Target, an ankyrin repeat-containing protein from Musa: MELVPELFTPMNRELLEAARSGDTNILGTSIPDVHVTAGGNSMLHIAAKQGHTDFCKRVLDLQPLLLPLKNARGDTPLHIAARAGHHQLVNDLISTATERSAQGDDRVRSLVQMANDVRNTALHEAVQNGHEQVVDALMAKAPGVSAVANNVNGVSPLFMAVECESVPIVRRLLEAGEASCDGPNGQTALHSAVLRNHGQYINYTSM

Starting binder, a 112-residue nanobody (VHH): EVQLVESGGGLVQAGGSLRLSCVASGITVRDSFMAWYRQPPGNERDWVATIVEEVILYADSVKGRFTVSRDNAKNTLYLQMNSLEPEDTATYYCWDFRSKIWGQGTLVTVSS

Co-folded model of the target and the binder:
């Protein structure tokens, strides 16, 4: 019986530095193993944090299976790109999911709905960090479904946007429709808007 | 203990179809991050498809011809292979990312 190669390999210094700097020269034409840090971060996670779009594209060409890979915190590379505000990379990651899915498969939107260990989606991460262009990118690809998820505290992206006082993000989420107003302990986005004295939110959340 | 058992391989003519099964124990397929790989004779292992939650991704070489699915009641991952070509000849393995366990593989031979 021939040995089946191990898939997981500890991240080495060369790949780590390449991912941090966006240096594609080391990538070659194939990478047979999945390399991860102690925190479960692949090259794609590391490069996504830095926004190295070209590096991420090359890694995805070589190892598309990294796209839905969760690190030790449950973050996919999409979570990390969204948290960091890299909207072009967010678009590229979603486009790769579309290209790699079966024709007519609605599950491409499932990448946008994946939740980390606190049940934040990438949309939660973008909203929490005020990244308007990332919100636009996520909403363009999965408009209704991404706005309805609640994290471990019962918080929807819309509630989070109201709490963060981000009028442009609140508007974007409401205009997409189907956004959940859910918040912690049964509090809704309307309750939060009243407490923060933001009348412009009340017109949106009372719908 | 995690165990993966592949089956369904065999000899098939070009253009034919086969369905591979990966029966799991020690993990729940519904909640797992799993993949299909294949190793052509004398060549390196190639990624075929990945499934995690509701996300399913395919290699370019098999997209449109292969379909991954789950049967949660049987705790089984499937690979439906249609329009088979001689280049699809390989030993097919399922893999679980969390447990880092391979199955033993099932040989698919596609004759011209």
């Amino acid at each position: 019986m021939e040995l089946v190669p191990e898939l997981f390999t500890p991240m080495n210094r060369e790949l780590l530095e390449a991912a941090r700097s966006g240096d594609t020269n080391i990538l070659g034409t194939s990478i047979p193993d999945v390399h991860v840090t102690a925190g479960g971060n692949s090259m794609l996670h590391i490069a996504a944090k830095q926004g190295h779009t070209d590096f991420c594209k090359r890694v995805l060409d070589l190892q598309p299976l990294l796209l839905p890979l969760k690190n030790a915190r449950g973050d996919t590379p999409l979570h990390i790109a969204a948290r960091a505000g890299h909207h072009q990379l967010v678009n590229d990651l979603i486009s790769t999911a579309t290209e790699r899915s079966a024709q007519g498969d609605d599950r491409v939107r499932s990448l946008v709905q994946m939740a980390n260990d606190v049940r934040n989606t990438a949309l939660h991460e973008a909203v929490q960090n005020g990244h308007e262009q990332v919100v636009d990118a996520l909403m363009a690809k999965a408009p209704g479904v991404s706005a309805v998820a609640n994290n471990v505290n019962g918080v929807s992206p819309l509630f989070m946007a109201v709490e963060c006082e981000s009028v442009p993000i609140v508007r974007r989420l409401l205009e997409a429709g189907e956004a959940s107003c859910d918040g912690p302990n049964g509090q809704t986005a309307l309750h939060s808007a009243v407490l923060r004295n933001h009348g412009q939110y009340i017109n949106y959340t009372s719908m | 203990e995690v165990q993966l058992v592949e089956s369904g391989g065999g000899l098939v003519q070009a253009g034919g179809s086969l369905r591979l099964s990966c029966v799991a124990s020690g993990i729940t397929v519904r909640d797992s991050f799993m993949a299909w790989y294949r190793q052509p004779p004398g060549n390196e292992r190639d990624w075929v498809a990945t499934i995690v939650e509701e996300v399913i991704l395919y290699a370019d070489s098999v997209k449109g011809r292969f379909t991954v699915s789950r049967d949660n009641a049987k705790n089984t991952l499937y690979l439906q292979m249609n329009s088979l070509e001689p280049e699809d000849t390989a030993t097919y393995y399922c893999w679980d990312f969390r447990s880092k366990i391979w199955g033993q593989g099932t040989l698919v031979t596609v004759s011209s």

The site centres on a hydrophobic stretch of the target, P64, L65, L67, P68 and L69, followed by the charged K70. Helix and loop residues E99–A102, R107, S110, L111 and M114 extend it, as do N-terminal residues around L7 and F8. Numbering runs sequentially along each chain, without an antibody scheme. All structures here are predictions, and every binding outcome is computed from their interfaces rather than measured.

## Round 1: E53K

E53K is predicted to be strongly deleterious. In the starting design, this CDR2 glutamate forms a salt bridge with target K70 and rests against M114. The variant has no reliable pose, plausibly because lysine replaces attraction with repulsion. The starting design remains the incumbent, the best so far.

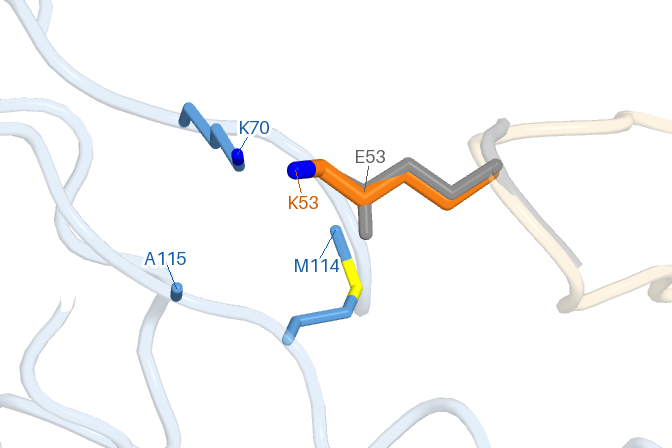
E53K laid onto the earlier pose, with the old side chain gray, the new one orange and target K70, M114 and A115 blue. These views use one predicted model apiece and draw its polar contacts as dashes; the text follows the consensus of the predictions, so the two can differ.

## Round 2: T50I+E54R+I56D

Together, T50I+E54R+I56D are expected to hurt badly. In CDR2, T50 grazes target L65 and P68, E54 pairs with R107, and I56 lies against R107. Arginine at 54 could repel its former partner, but the complex is too uncertain to blame one edit. All three are dropped.

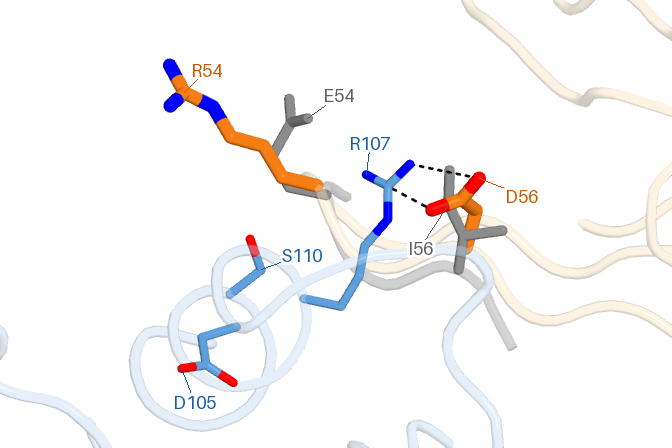
I56D and E54R beside target D105, R107 and S110.

## Round 3: F97I

F97I is predicted to be beneficial and gives a new incumbent. The CDR3 phenylalanine touches target L7, F8 and L65, whereas isoleucine keeps only F8, which binder W95 now also reaches. The smaller side chain may let CDR3 settle differently, though the contacts do not clearly explain the gain.

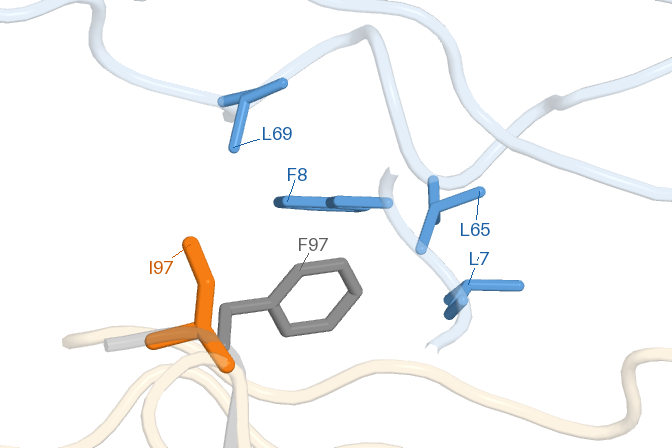
F97I with target L7, F8, L65 and L69.

## Round 4: R30S+F33L+I97Y

R30S+F33L+I97Y is expected to help, and all three edits carry forward. In CDR1, position 30 has no lasting target contact either way, while leucine at 33 keeps L69 but gives up L65 and P68. Tyrosine at 97 retains target F8 and adds L69, and binder K100 also meets F8. The two hydrophobic side chains may share L69 well, but no edit can be credited alone.

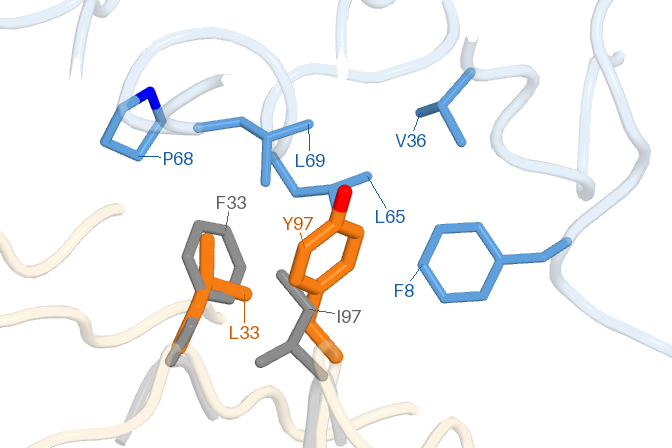
F33L and I97Y among target F8, V36, L65, P68 and L69.

## Round 5: E54N+L57M+Y58D

The prediction for E54N+L57M+Y58D is strongly deleterious, so the incumbent stays. N54 gains a backbone hydrogen bond with target S110, and M57 keeps L67 and P68 while trading R100 for P64 and L65. D58 loses the tyrosine's contact with A102 and its main-chain hydrogen bond to target R100. Binder W95 and K100 also lose L65 and F8, respectively. Detaching CDR2 from R100 may outweigh the additions.

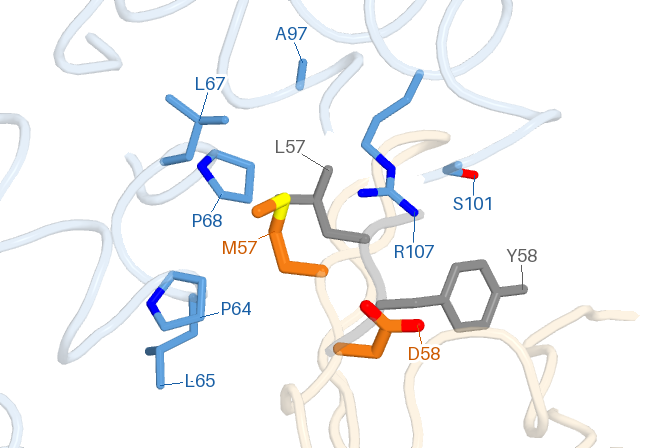
L57M and Y58D near target P64, L65, L67, P68, A97, S101 and R107.

## Round 6: T50A+L57D+K100Y

T50A+L57D+K100Y is expected to hurt severely and is discarded. In the incumbent, T50 touches target L65, L57 covers L67, P68 and R100, and CDR3's K100 meets F8. No dependable arrangement emerges for the variant. Placing aspartate against hydrophobic residues is a likely cost, though it is not tested alone.

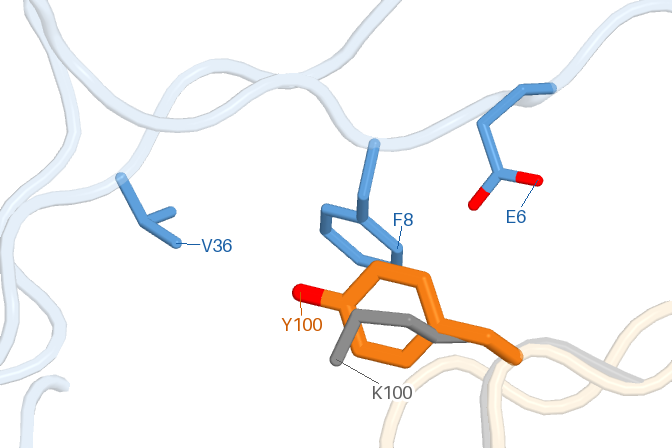
K100Y overlaid on the earlier pose, near target E6, F8 and V36.

## Round 7: V52F

V52F is predicted to be beneficial, and the variant becomes the incumbent. Valine in this CDR2 position touches target P68 and M114; phenylalanine keeps both and reaches K70. The ring probably fills the space better, lying along the lysine's hydrocarbon portion. Framework W102 loses target V4, apparently a tolerable cost.

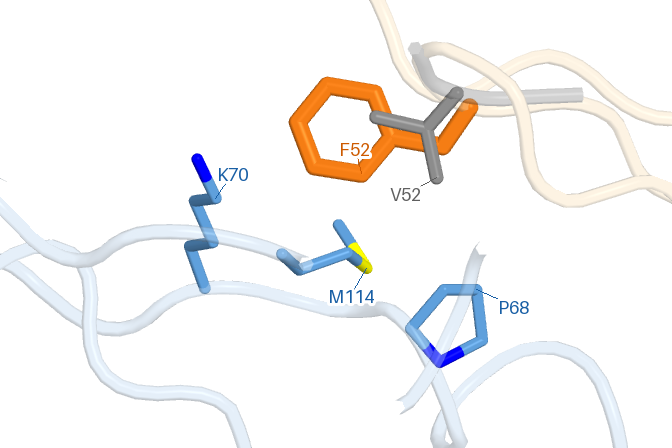
V52F against target P68, K70 and M114.

## Round 8: I56N

I56N is expected to hurt and is not kept. Isoleucine only brushes target R100 and S101. Asparagine does the same and also skims R107, while binder Y58 gains S101. These marginal contacts do not explain the decline.

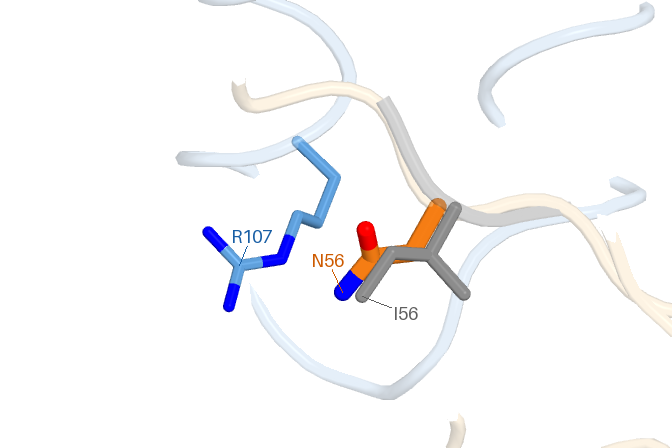
I56N next to target R107.

## Round 9: R98F

R98F is predicted to be highly deleterious, leaving the incumbent in place. This CDR3 arginine makes only glancing contact with target E6 and L7, yet phenylalanine leaves the binding pose unresolved. Lost charge near E6 or an altered loop shape could matter, but the contacts cannot say.

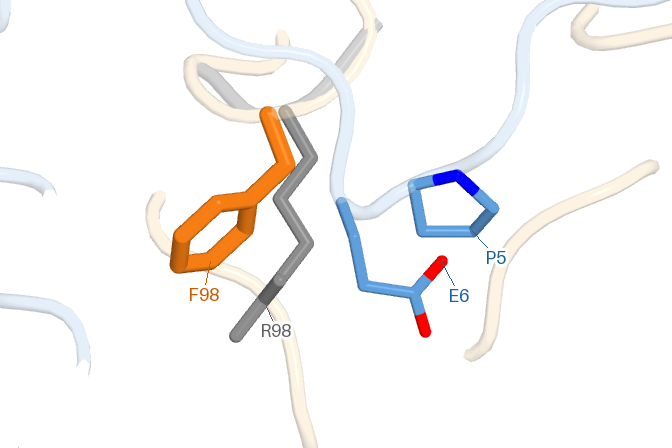
R98F superimposed on the earlier pose, beside target P5 and E6.

## Round 10: W95Y

A large deleterious effect is predicted for W95Y, which is dropped. Tryptophan at the base of CDR3 sits against target L65, and with tyrosine the nanobody cannot be placed with confidence. The larger ring may be needed to cover L65 or support the loop.

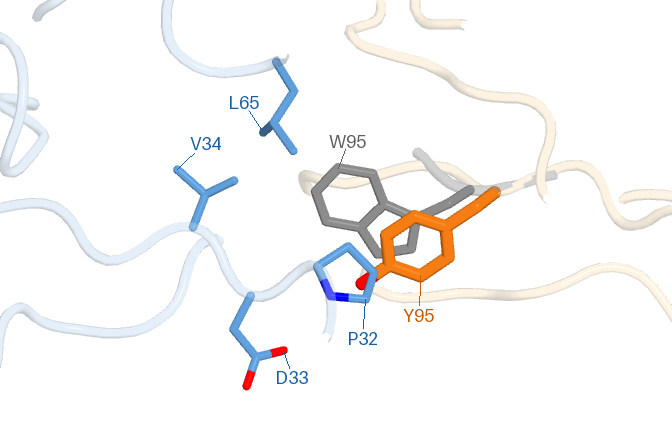
W95Y with target P32, D33, V34 and L65.

## Round 11: E53W

E53W is expected to hurt badly, so glutamate stays. Tryptophan cannot reproduce the salt bridge to target K70, and whether it keeps M114 is unclear because the pose is unreliable. Taken with E53K, this suggests that the negative charge matters, beyond simply avoiding a positive one.

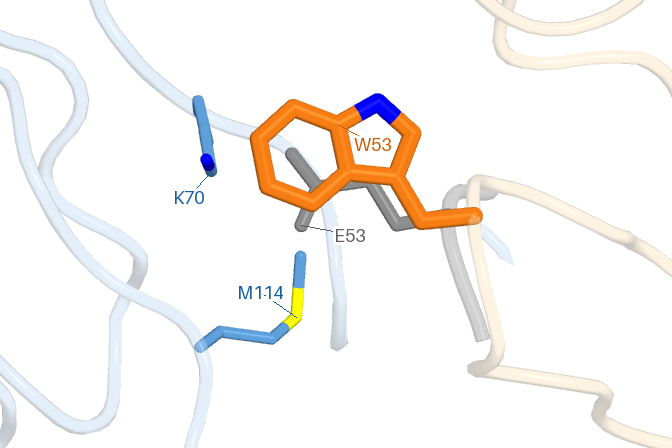
E53W laid onto the earlier pose, facing target K70 and M114.

## Round 12: F52T

F52T is predicted to be strongly deleterious and is set aside. Threonine holds only target P68, losing K70 and M114. Binder E53 also loses both, including its salt bridge, and E54 takes them over, while framework K63 leaves target R100. A small polar residue at 52 seems unable to keep CDR2 seated as before.

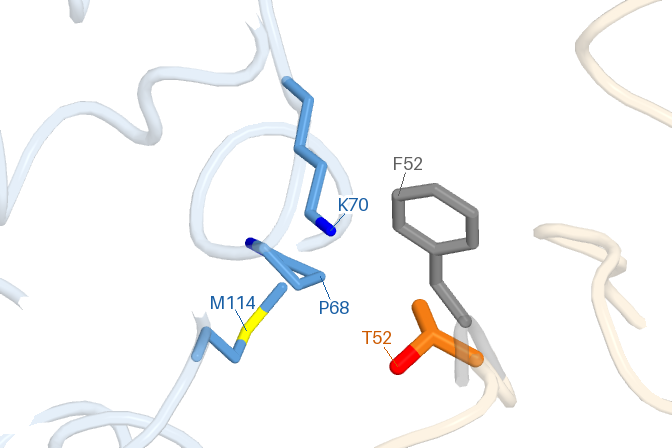
F52T by target P68, K70 and M114.

## Round 13: V55I

V55I is expected to hurt considerably, and valine is retained. Both side chains touch target P68, S110, L111 and M114, and binder W102 even gains contact with V4 and a hydrogen bond to the P5 backbone. The contacts give no reason for the decline, though the extra carbon may crowd a snug pocket.

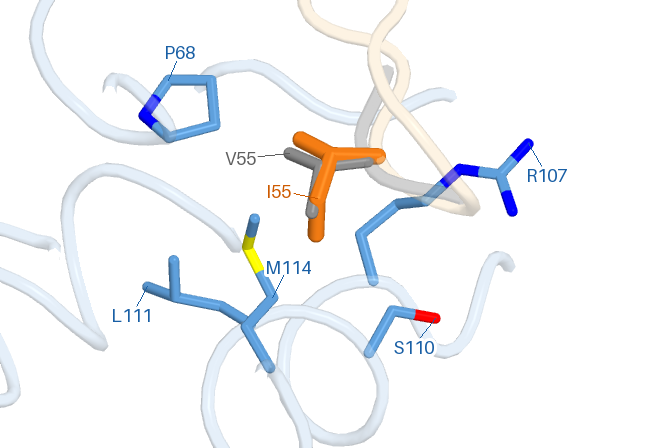
V55I amid target P68, R107, S110, L111 and M114.

## Round 14: S30R+F52L+Y97L

S30R+F52L+Y97L is predicted to be deleterious, and the incumbent stands. Position 30 still has no steady partner. L52 keeps target P68 and M114 but misses K70, and binder E53 loses M114. Y97, which now lies on target V34 and L69, becomes a leucine touching F8 and V34. Binder K100 gains a hydrogen bond to T9 and a salt bridge with D33, apparently too little to offset the combined losses.

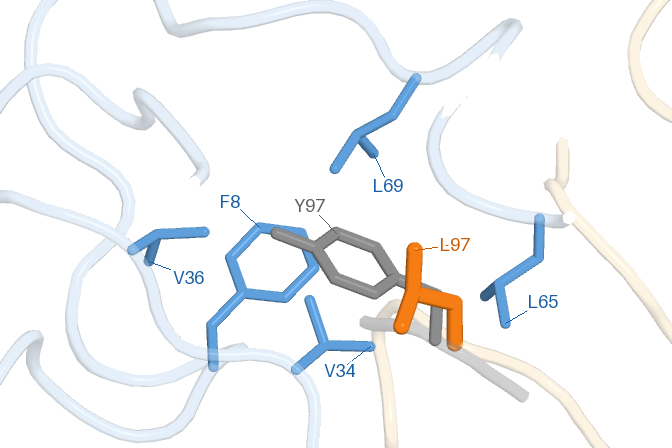
Y97L near target F8, V34, V36, L65 and L69.

## Round 15: L33I+T50K+E54Q

L33I+T50K+E54Q is expected to hurt greatly, and none of it is kept. Beforehand, L33 contacts target L65 and L69, T50 contacts L65, and E54 only skims S110. Afterwards there is no trustworthy pose. A long, charged lysine beside L65 is a plausible cause, but the edits cannot be separated.

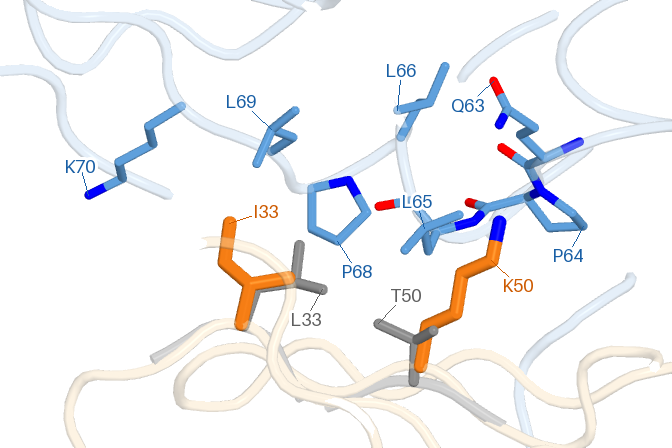
L33I and T50K overlaid on the earlier pose, along target Q63–L66 and P68–K70.

## Round 16: E53W+E54H+Y97T

E53W+E54H+Y97T is predicted to be strongly deleterious and is discarded. The nanobody adopts a different pose, with W53 against target L67, P68, R107, L111 and M114 and hydrogen-bonded to S110, and H54 against R107. The salt bridge from 53 to K70 is gone, and T97 loses V34 and L69 without finding a steady partner. The new packing apparently cannot replace these interactions.

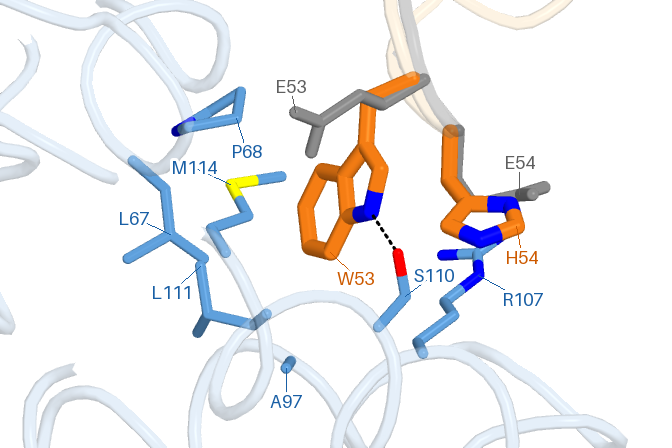
E53W and E54H with the old binder laid onto the new pose, near target L67, P68, R107, S110, L111 and M114.

## The best design

The round 7 design, R30S+F33L+V52F+F97Y relative to the start, is the best overall. It has a confidently modelled interface and is predicted to bind far better than the starting nanobody.

Its sequence: EVQLVESGGGLVQAGGSLRLSCVASGITVSDSLMAWYRQPPGNERDWVATIFEEVILYADSVKGRFTVSRDNAKNTLYLQMNSLEPEDTATYYCWDYRSKIWGQGTLVTVSS

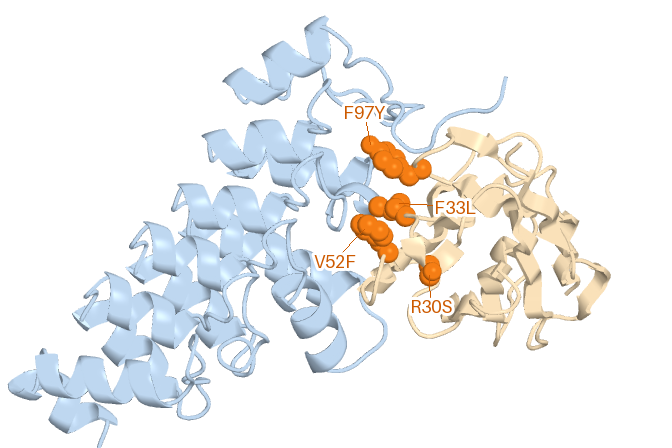
The whole final complex, with the target pale blue, the binder pale orange and side chains that differ from the start as orange spheres.

## What the target wants

The predictions favor a close-fitting CDR2: phenylalanine at 52 across target P68, K70 and M114, a negative charge at 53 for K70, and valine at 55 against P68, S110, L111 and M114. Binder L57 covers L67, P68 and R100, and the Y58 backbone bonds to R100, though neither position is tested alone.

The hydrophobic stretch appears to want largely nonpolar cover, with W95 and T50 on target L65, L33 on L65 and L69, and Y97 on V34 and L69. Framework W47 adds contact with P64 and R100, and K63 bonds to the E99 backbone.

The predictions argue against removing the charge at 53, shrinking 52 or 95, enlarging 55, and probably placing charges on the hydrophobic stretch. They also favor keeping I56 and R98, despite how little these touch the target.